Mutating a nanobody against a DUF4258 domain protein

The target was a DUF4258 domain-containing protein from Rubrobacteraceae.

Target sequence: MRKLRGMKITFLPHALEQMSKRGISEDEARAALEEADEEGAANLGRLYAQKRFGRRRIRVIYNQGADEAVVVSVMLRRREGGA

Starting nanobody, numbered sequentially like the target: QVQLQESGGGLVAAGGSLRLSCAASGNTSGVRDMGWYRQAPGKERELVASIARSGYKDYADSVKGRFTISRDNAKNTVYLAMASLKPEDTAVYYCAAVVYEYSSDDPDYVEEILYWGQGTQVTVSS

Predicted complex (target, then binder):
């Protein structure tokens, strides 16, 4: 079971830019990391954590360090239909 | 589409050095992360090093202290300086780039696409 609660989270400039452009709060990105609905391997040896917030799915791409998670990118995944 | 062109591979004696380059061309405005993988005969392709546009770097444990990744954002080019080469470093080295491509249906959504170079052979003789 992955546990990121209480871990230092560093957002790289690109991640901050994407959060600003897409209206994603730091709280939402942190919740995606800490309480992911889906997680797995991402490109270039990174990890992803994803969480649904209503009809939006927020995916955080990060590297896991010993003492911190380094967030490289934050993105919106396509909305599920009206169900 | 993005095209990746590698160069700098070859034959080198153990203890020697090589510098690989990989230039991205085509629709490069979305190129964010770049990196290097390698694949030795009979083994799976493995990550060697990666570098974010900001300069954030990561390395496989087996190459830390010997290899250095760097990039020139203006040229969309990534470099891998390899020093203290060992026979175990013999492999085909592949450039990779993560590109963000916007959805034509909804520009708020961005997909991450991984592109690969053709590979360049590095052979380290004992």
């Amino acid at each position: 079971m992955r546990k990121l609660r209480g871990m230092k989270i560093t957002f790289l400039p690109h991640a901050l830019e994407q959060m600003s452009k897409r209206g994603i709060s730091e709280d939402e990105a942190r919740a995606a990391l800490e309480e992911a609905d889906e997680e797995g391997a991402a490109n270039l040896g990174r990890l992803y954590a994803q969480k649904r917030f209503g009809r939006r799915r927020i995916r955080v791409i990060y590297n896991q360090g010993a003492d911190e998670a380094v967030v490289v990118s934050v993105m919106l995944r396509r909305r599920e239909g009206g169900a | 589409q993005v095209q990746l062109q590698e160069s700098g591979g070859g034959l080198v004696a153990a203890g020697g050095s090589l510098r690989l380059s990989c230039a991205a061309s085509g629709n490069t405005s979305g190129v964010r992360d770049m990196g290097w993988y390698r694949q030795a005969p009979g083994k799976e392709r493995e990550l060697v090093a990666s570098i974010a546009r900001s300069g954030y770097k990561d390395y496989a444990d087996s190459v830390k202290g010997r290899f250095t990744i760097s990039r020139d954002n203006a040229k969309n080019t990534v470099y891998l300086a390899m020093a203290s080469l060992k026979p175990e470093d013999t492999a085909v080295y592949y450039c990779a780039a993560v590109v963000y491509e916007y959805s034509s249906d909804d520009p708020d959504y961005v997909e991450e696409i991984l592109y690969w170079g053709q590979g360049t052979q590095v052979t380290v003789s004992s």

The structures and the effects on binding are all computational predictions and have not been tested experimentally.

The first trial changed nanobody Asp33 to Glu, Tyr56 to Arg and Glu111 to Asp. Asp33 had touched target Leu44 and formed a salt bridge with Arg46, Tyr56 had rested against target Leu12, Asn63 and Val70, and Glu111 had no steady partner. The variant was expected to be a much weaker binder. It could not be placed reliably, perhaps because arginine suited the largely nonpolar patch poorly or the longer acid disturbed the salt bridge.

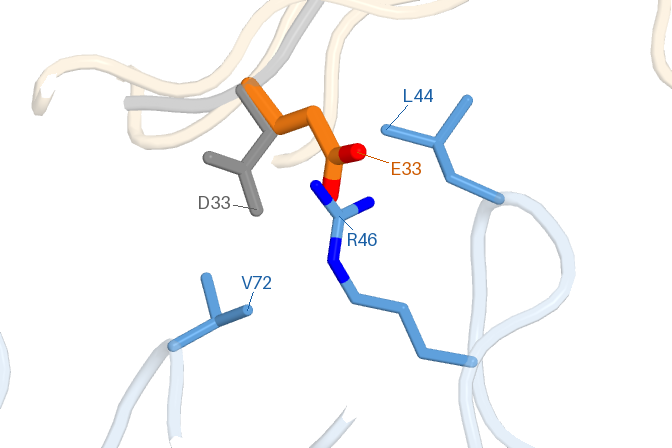
Asp33 to Glu, overlaid on the earlier pose near target Leu44, Arg46 and Val72, with the old side chain gray, the new one orange and the target blue. In every panel, a dashed line is a polar contact in that particular model; a bond that most other predictions lack is treated as absent in the text.

The second trial changed Ala52, a CDR2 residue that grazed target Arg46, to Leu. Predicted binding was essentially unchanged. Leucine reached target Arg46 and Val72, so there seemed to be room but little reward for filling it.

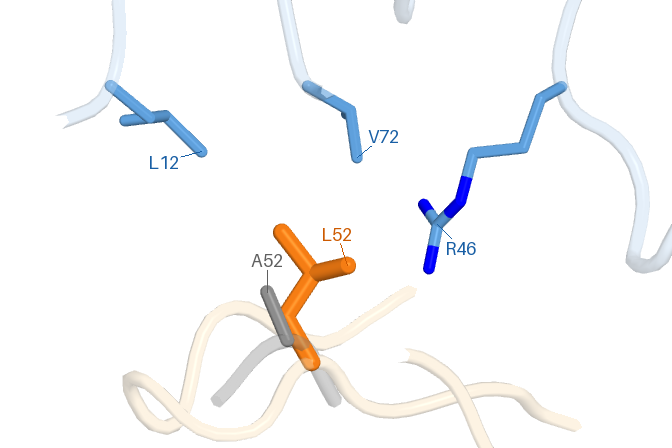
Ala52 to Leu beside target Leu12, Arg46 and Val72.

Three CDR3 mutations followed: Tyr109 to Asn, Val110 to Pro and Glu112 to Ile. Tyr109 had lain along target Leu76, Arg77 and Arg78, while Val110 brushed target Arg22, Met75 and Leu76, and Glu112 brushed Asn43. A much weaker binder was expected. No dependable pose emerged; lost packing, lost charge or a loop constrained by proline could each have contributed.

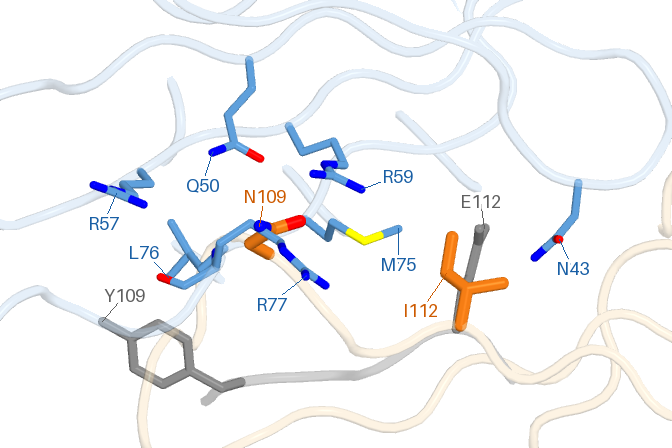
Tyr109 to Asn and Glu112 to Ile, overlaid on the earlier pose near target Asn43, Arg59, Met75, Leu76 and Arg77.

The fourth trial paired Ser54 to Asp with Tyr100 to His. Ser54 had touched target Pro13, and Tyr100 had contacted target His14, Met75 and Ser73, hydrogen-bonding to the last. Expected to be a stronger binder, this variant became the parent sequence. Asp54 met target Leu12, Pro13 and His14 and hydrogen-bonded to the His14 backbone, while His100 made only light contacts. Acids suit exposed backbone amides at the start of a helix, though the two mutations' effects could not be separated.

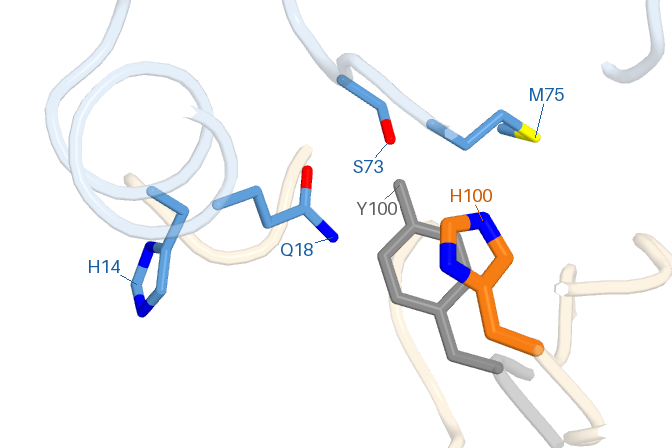
Tyr100 to His among target His14, Gln18, Ser73 and Met75.

Next, Asp108, which leaned on target Arg22, was changed to Gly, and Glu111, which skimmed target Arg77, to Arg. The variant was expected to bind about as well as the parent sequence. Gly108 kept faint contact and Arg111 found no steady partner, suggesting that neither acid was essential here.

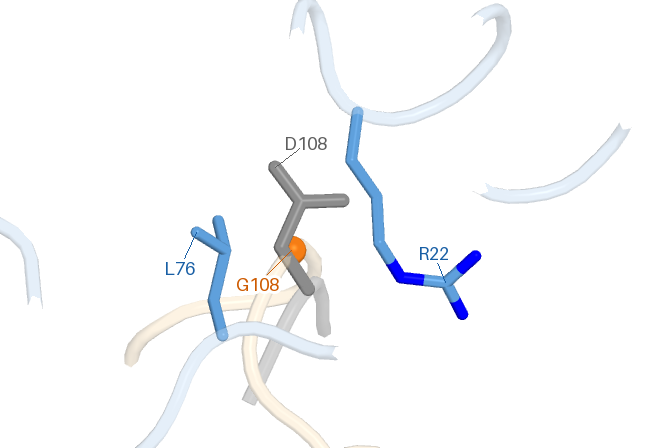
Asp108 to Gly near target Arg22 and Leu76.

The sixth trial changed only Arg53, which lay against target His14, to Tyr. The result was expected to be a stronger binder and became the parent sequence. Tyr53 still met His14, and nanobody Tyr102 gained a hydrogen bond to target Arg22, although Asp33 and Asp108 lost some packing. An aromatic ring may have suited the histidine better than a positive charge did.

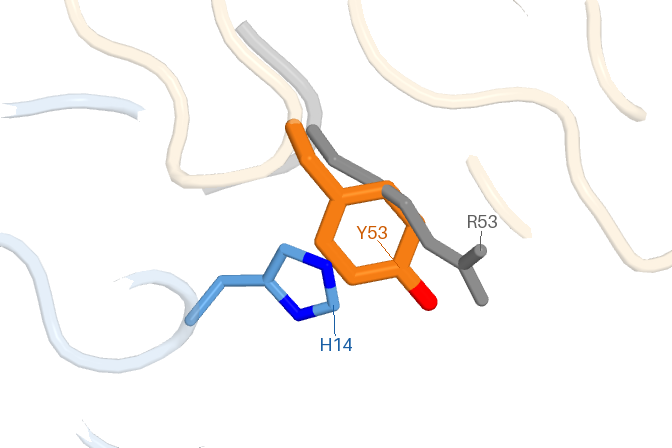
Arg53 to Tyr beside target His14.

The seventh trial combined Asp54 to His, Tyr109 to Leu and Glu112 to Asp. Asp54 had held the target's His14 backbone, Tyr109 had covered target Leu76 through Arg78, and Glu112 now touched target Met75 and hydrogen-bonded to Asn43. This combination was expected to be a far weaker binder. Both hydrogen bonds disappeared, Leu109 retained only Arg78, and Tyr53 slipped off target His14. Simultaneous losses in CDR2 and CDR3 probably added up.

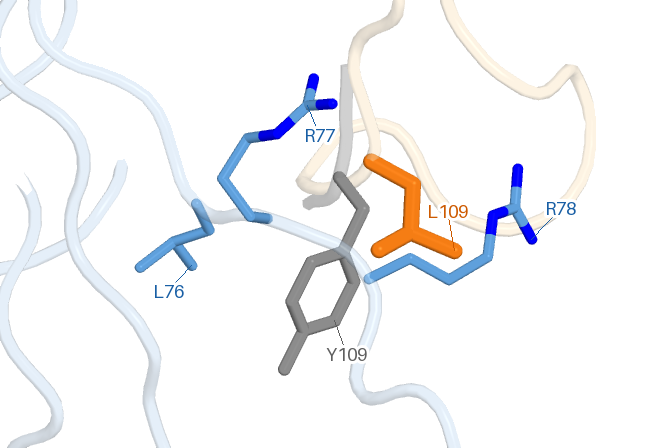
Tyr109 to Leu beside target Leu76, Arg77 and Arg78.

The eighth trial repeated Tyr109 to Leu, at target Leu76 through Arg78, alongside Ser103 to Asp, at a position with no steady contact. Little change in binding was predicted. Leu109 kept the tyrosine's partners, and Asp103 replaced nanobody Asp106 in a salt bridge with target Arg78. Leucine alone was therefore unlikely to explain the previous result.

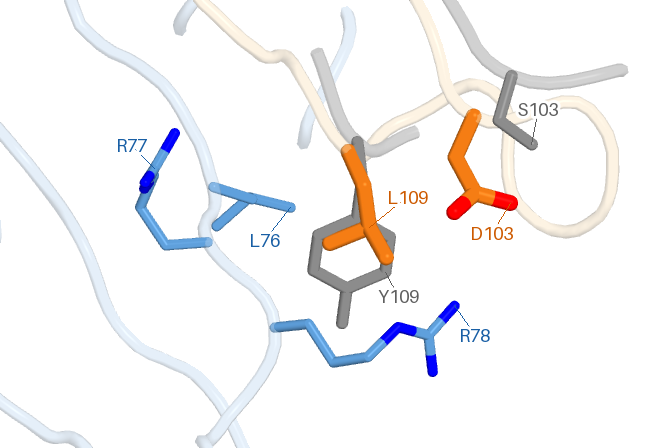
Tyr109 to Leu and Ser103 to Asp near target Leu76, Arg77 and Arg78.

In the ninth trial, Ser103 to Asp was joined by Asp58 to Asn and Asp108 to Arg. Ser103 lacked a partner, Asp58 grazed target Asn63, and the Asp108 backbone hydrogen-bonded to target Arg22. The models pointed to a stronger binder, which became the parent sequence. Asp103 again took over the bridge to target Arg78, Asn58 made light contacts, and Arg108 lay against target Arg22, which exchanged a hydrogen bond with nanobody Tyr102 for one with His100. The gain may have come from this wider rearrangement, since the bridge had appeared before without an overall benefit.

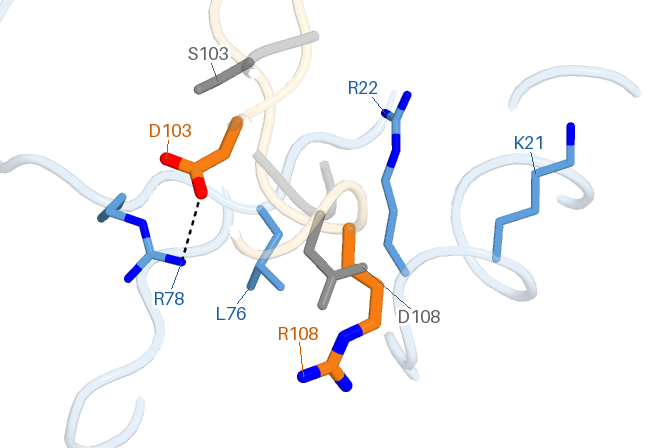
Asp108 to Arg and Ser103 to Asp near target Lys21, Arg22, Leu76 and Arg78.

The tenth trial changed Arg32 to Glu in CDR1, with Asp106 to Leu and Val110 to Ala. Arg32 had hydrogen-bonded to target His14, Asp106 had skimmed target Arg78, and Val110 had touched target Arg22 and Met75 while pairing backbones with Leu76. Again a stronger binder was expected, and it became the parent sequence. Glu32 hydrogen-bonded to target His14 and Gln18, Leu106 stayed peripheral, and Ala110 preserved the backbone pairing. Nanobody Asp33 and Tyr56 also gained contacts with target Arg46. Reversing a positive charge plausibly suited this arginine-rich target, though it was not tested alone.

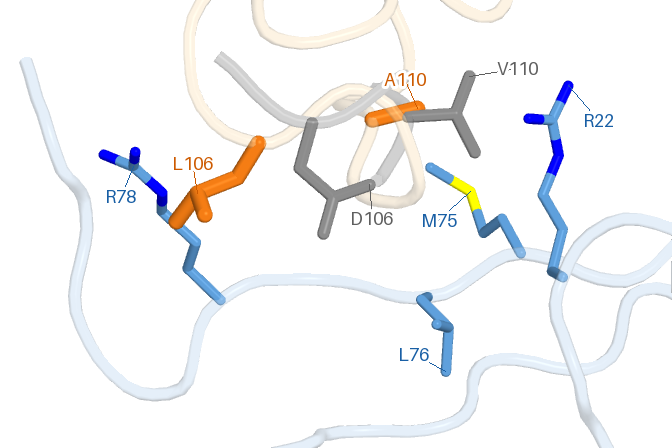
Val110 to Ala and Asp106 to Leu near target Arg22, Met75, Leu76 and Arg78.

Then came Asp54 to Gly, Val98 to Ala and Leu106 to Ile. Asp54 had engaged target Leu12 and His14, Val98 had touched target Asn43 and Leu44, and Leu106 had grazed Arg78. The variant was expected to be neither stronger nor weaker. All three replacements made only slight contact. New CDR3 contacts with target Asn43, Leu76 and Arg77 may have compensated, and Asp54's hydrogen bond appeared dispensable.

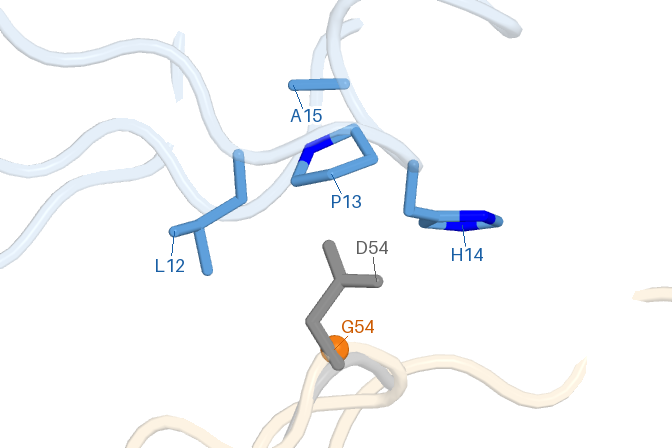
Asp54 to Gly near target Leu12, Pro13, His14 and Ala15.

The twelfth trial changed Ala52 to Gln, Asp105 to Thr and Leu106 to Tyr. Ala52 now touched target Val72, Asp105 had no steady partner, and Leu106 skimmed target Arg78. This variant was expected to be a weaker binder. Gln52 hydrogen-bonded to target Asn63 and Tyr106 reached Arg78, but nanobody Asp33 lost target Leu44 and Tyr56 lost its backbone bond to Arg46. The polar glutamine may have unsettled its neighbors, or the lost negative charge may have mattered.

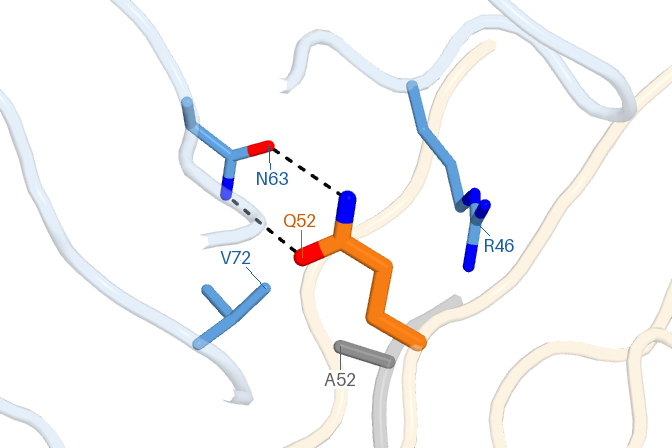
Ala52 to Gln among target Arg46, Asn63 and Val72.

Leu106, at the fringe of target Arg78, was next changed to Met alone. Predicted binding stayed about level. Methionine made fuller contact with the arginine, but packing at this edge apparently counted for little.

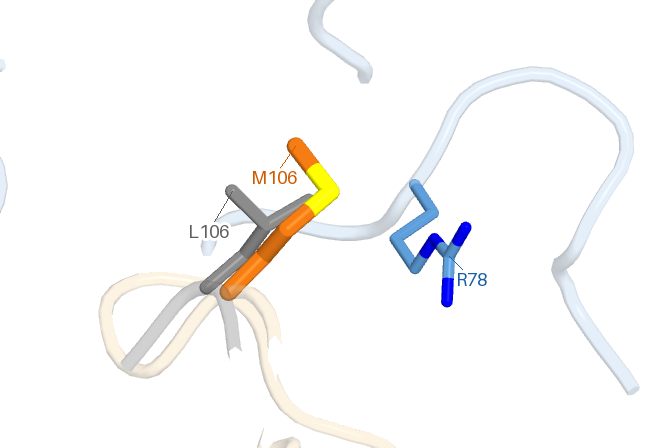
Leu106 to Met beside target Arg78.

The fourteenth trial made the mutations Tyr56 to Val, Asp103 to Glu and Arg108 to Ser. Tyr56 had covered target Leu12, Asn63, Val70 and Val72, Asp103 had bridged to target Arg78, and Arg108 had made only glancing contacts. A comparable binder was expected. Val56 kept target Val72 and the backbone bond to Arg46, Ser108 stayed marginal, and both Glu103 and nanobody Asp105 paired with target Arg78. The extra salt bridge may have offset the lost ring.

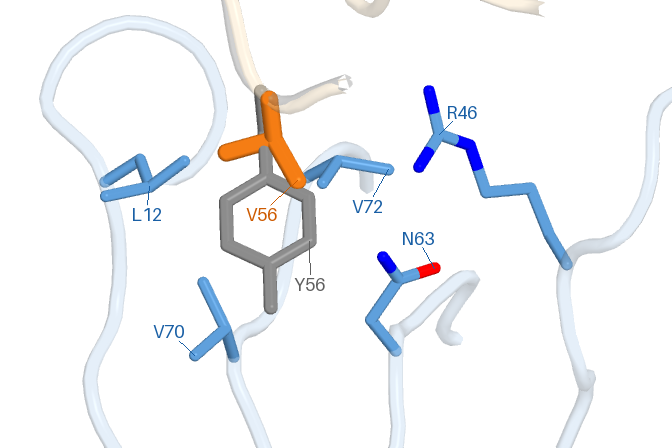
Tyr56 to Val among target Leu12, Arg46, Asn63, Val70 and Val72.

The fifteenth trial changed Ile51 to Leu, Tyr53 to Ala and Glu111 to Gln. Ile51 had brushed target Arg46, Tyr53 had rested on target His14, and Glu111 now formed a salt bridge with target Arg77. The variant was expected to be a much weaker binder. Leu51 and Ala53 kept their partners, but the bridge vanished, and nanobody Tyr56 and Asn58 lost hydrogen bonds to target Arg46 and Gly45. Because Glu111 had been replaceable in an earlier parent sequence, a disturbed CDR2 probably shared the blame.

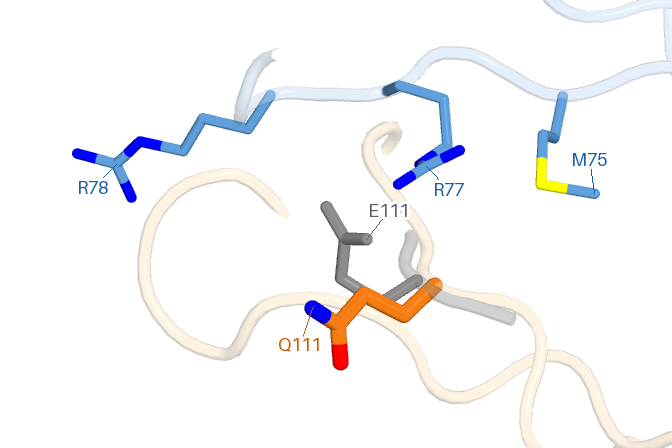
Glu111 to Gln near target Met75, Arg77 and Arg78.

The sixteenth trial paired Ile51 to Lys with Tyr102 to Gln. Ile51 had grazed target Arg46, and Tyr102 had regained its hydrogen bond to target Arg22. No appreciable change in binding was expected. Lys51 remained marginal and Gln102 nearly let go of Arg22, a loss perhaps balanced by new hydrogen bonds from nanobody Glu32 to target Ser73 and from Ser50 to Arg46.

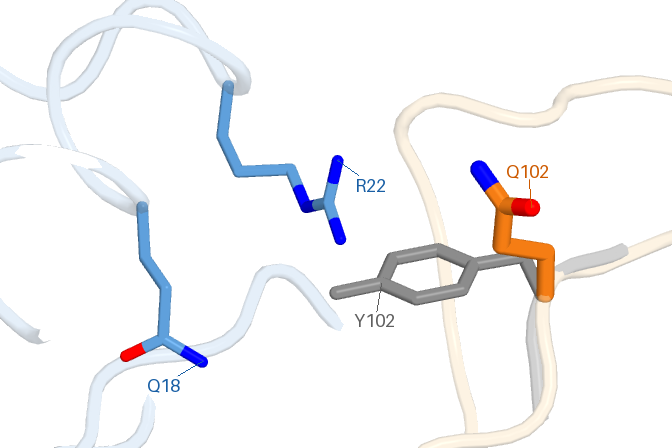
Tyr102 to Gln near target Gln18 and Arg22.

The best design came from the tenth trial, carried the mutations of the fourth, sixth and ninth as well, and was expected to be a much stronger binder than the starting nanobody.

Final sequence: QVQLQESGGGLVAAGGSLRLSCAASGNTSGVEDMGWYRQAPGKERELVASIAYDGYKNYADSVKGRFTISRDNAKNTVYLAMASLKPEDTAVYYCAAVVHEYDSDLPRYAEEILYWGQGTQVTVSS

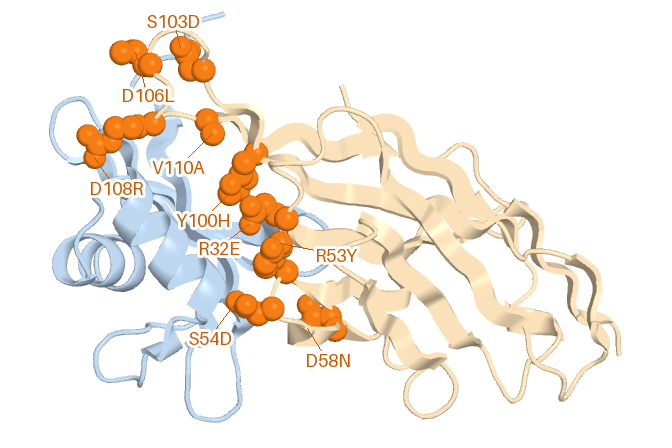
The final complex, with the target pale blue, the nanobody pale orange and side chains that differ from the start as orange spheres.

Overall, the predictions favored acids facing the target's arginines: nanobody Asp33 at Arg46, Asp or Glu103 at Arg78, Glu111 at Arg77 and Glu112 at Arg59. Around target His14 they favored Glu32, Asp54 and Tyr53, the last being the only improving mutation tested alone. Nanobody Tyr37, Leu47, Ser50 and Val98 enclosed target Leu44, although the first three were never varied. Tyr or Val at nanobody position 56 and Tyr or Leu at 109 supplied nonpolar packing, while positions 106 and 108 accepted varied side chains.

The predictions disfavored combinations that put Arg at 56, Gln at 52 or Asn at 109, shortened or neutralized Glu112, or removed both Tyr53's ring and Glu111's charge. Extra packing at 52 or 106 alone brought no predicted gain.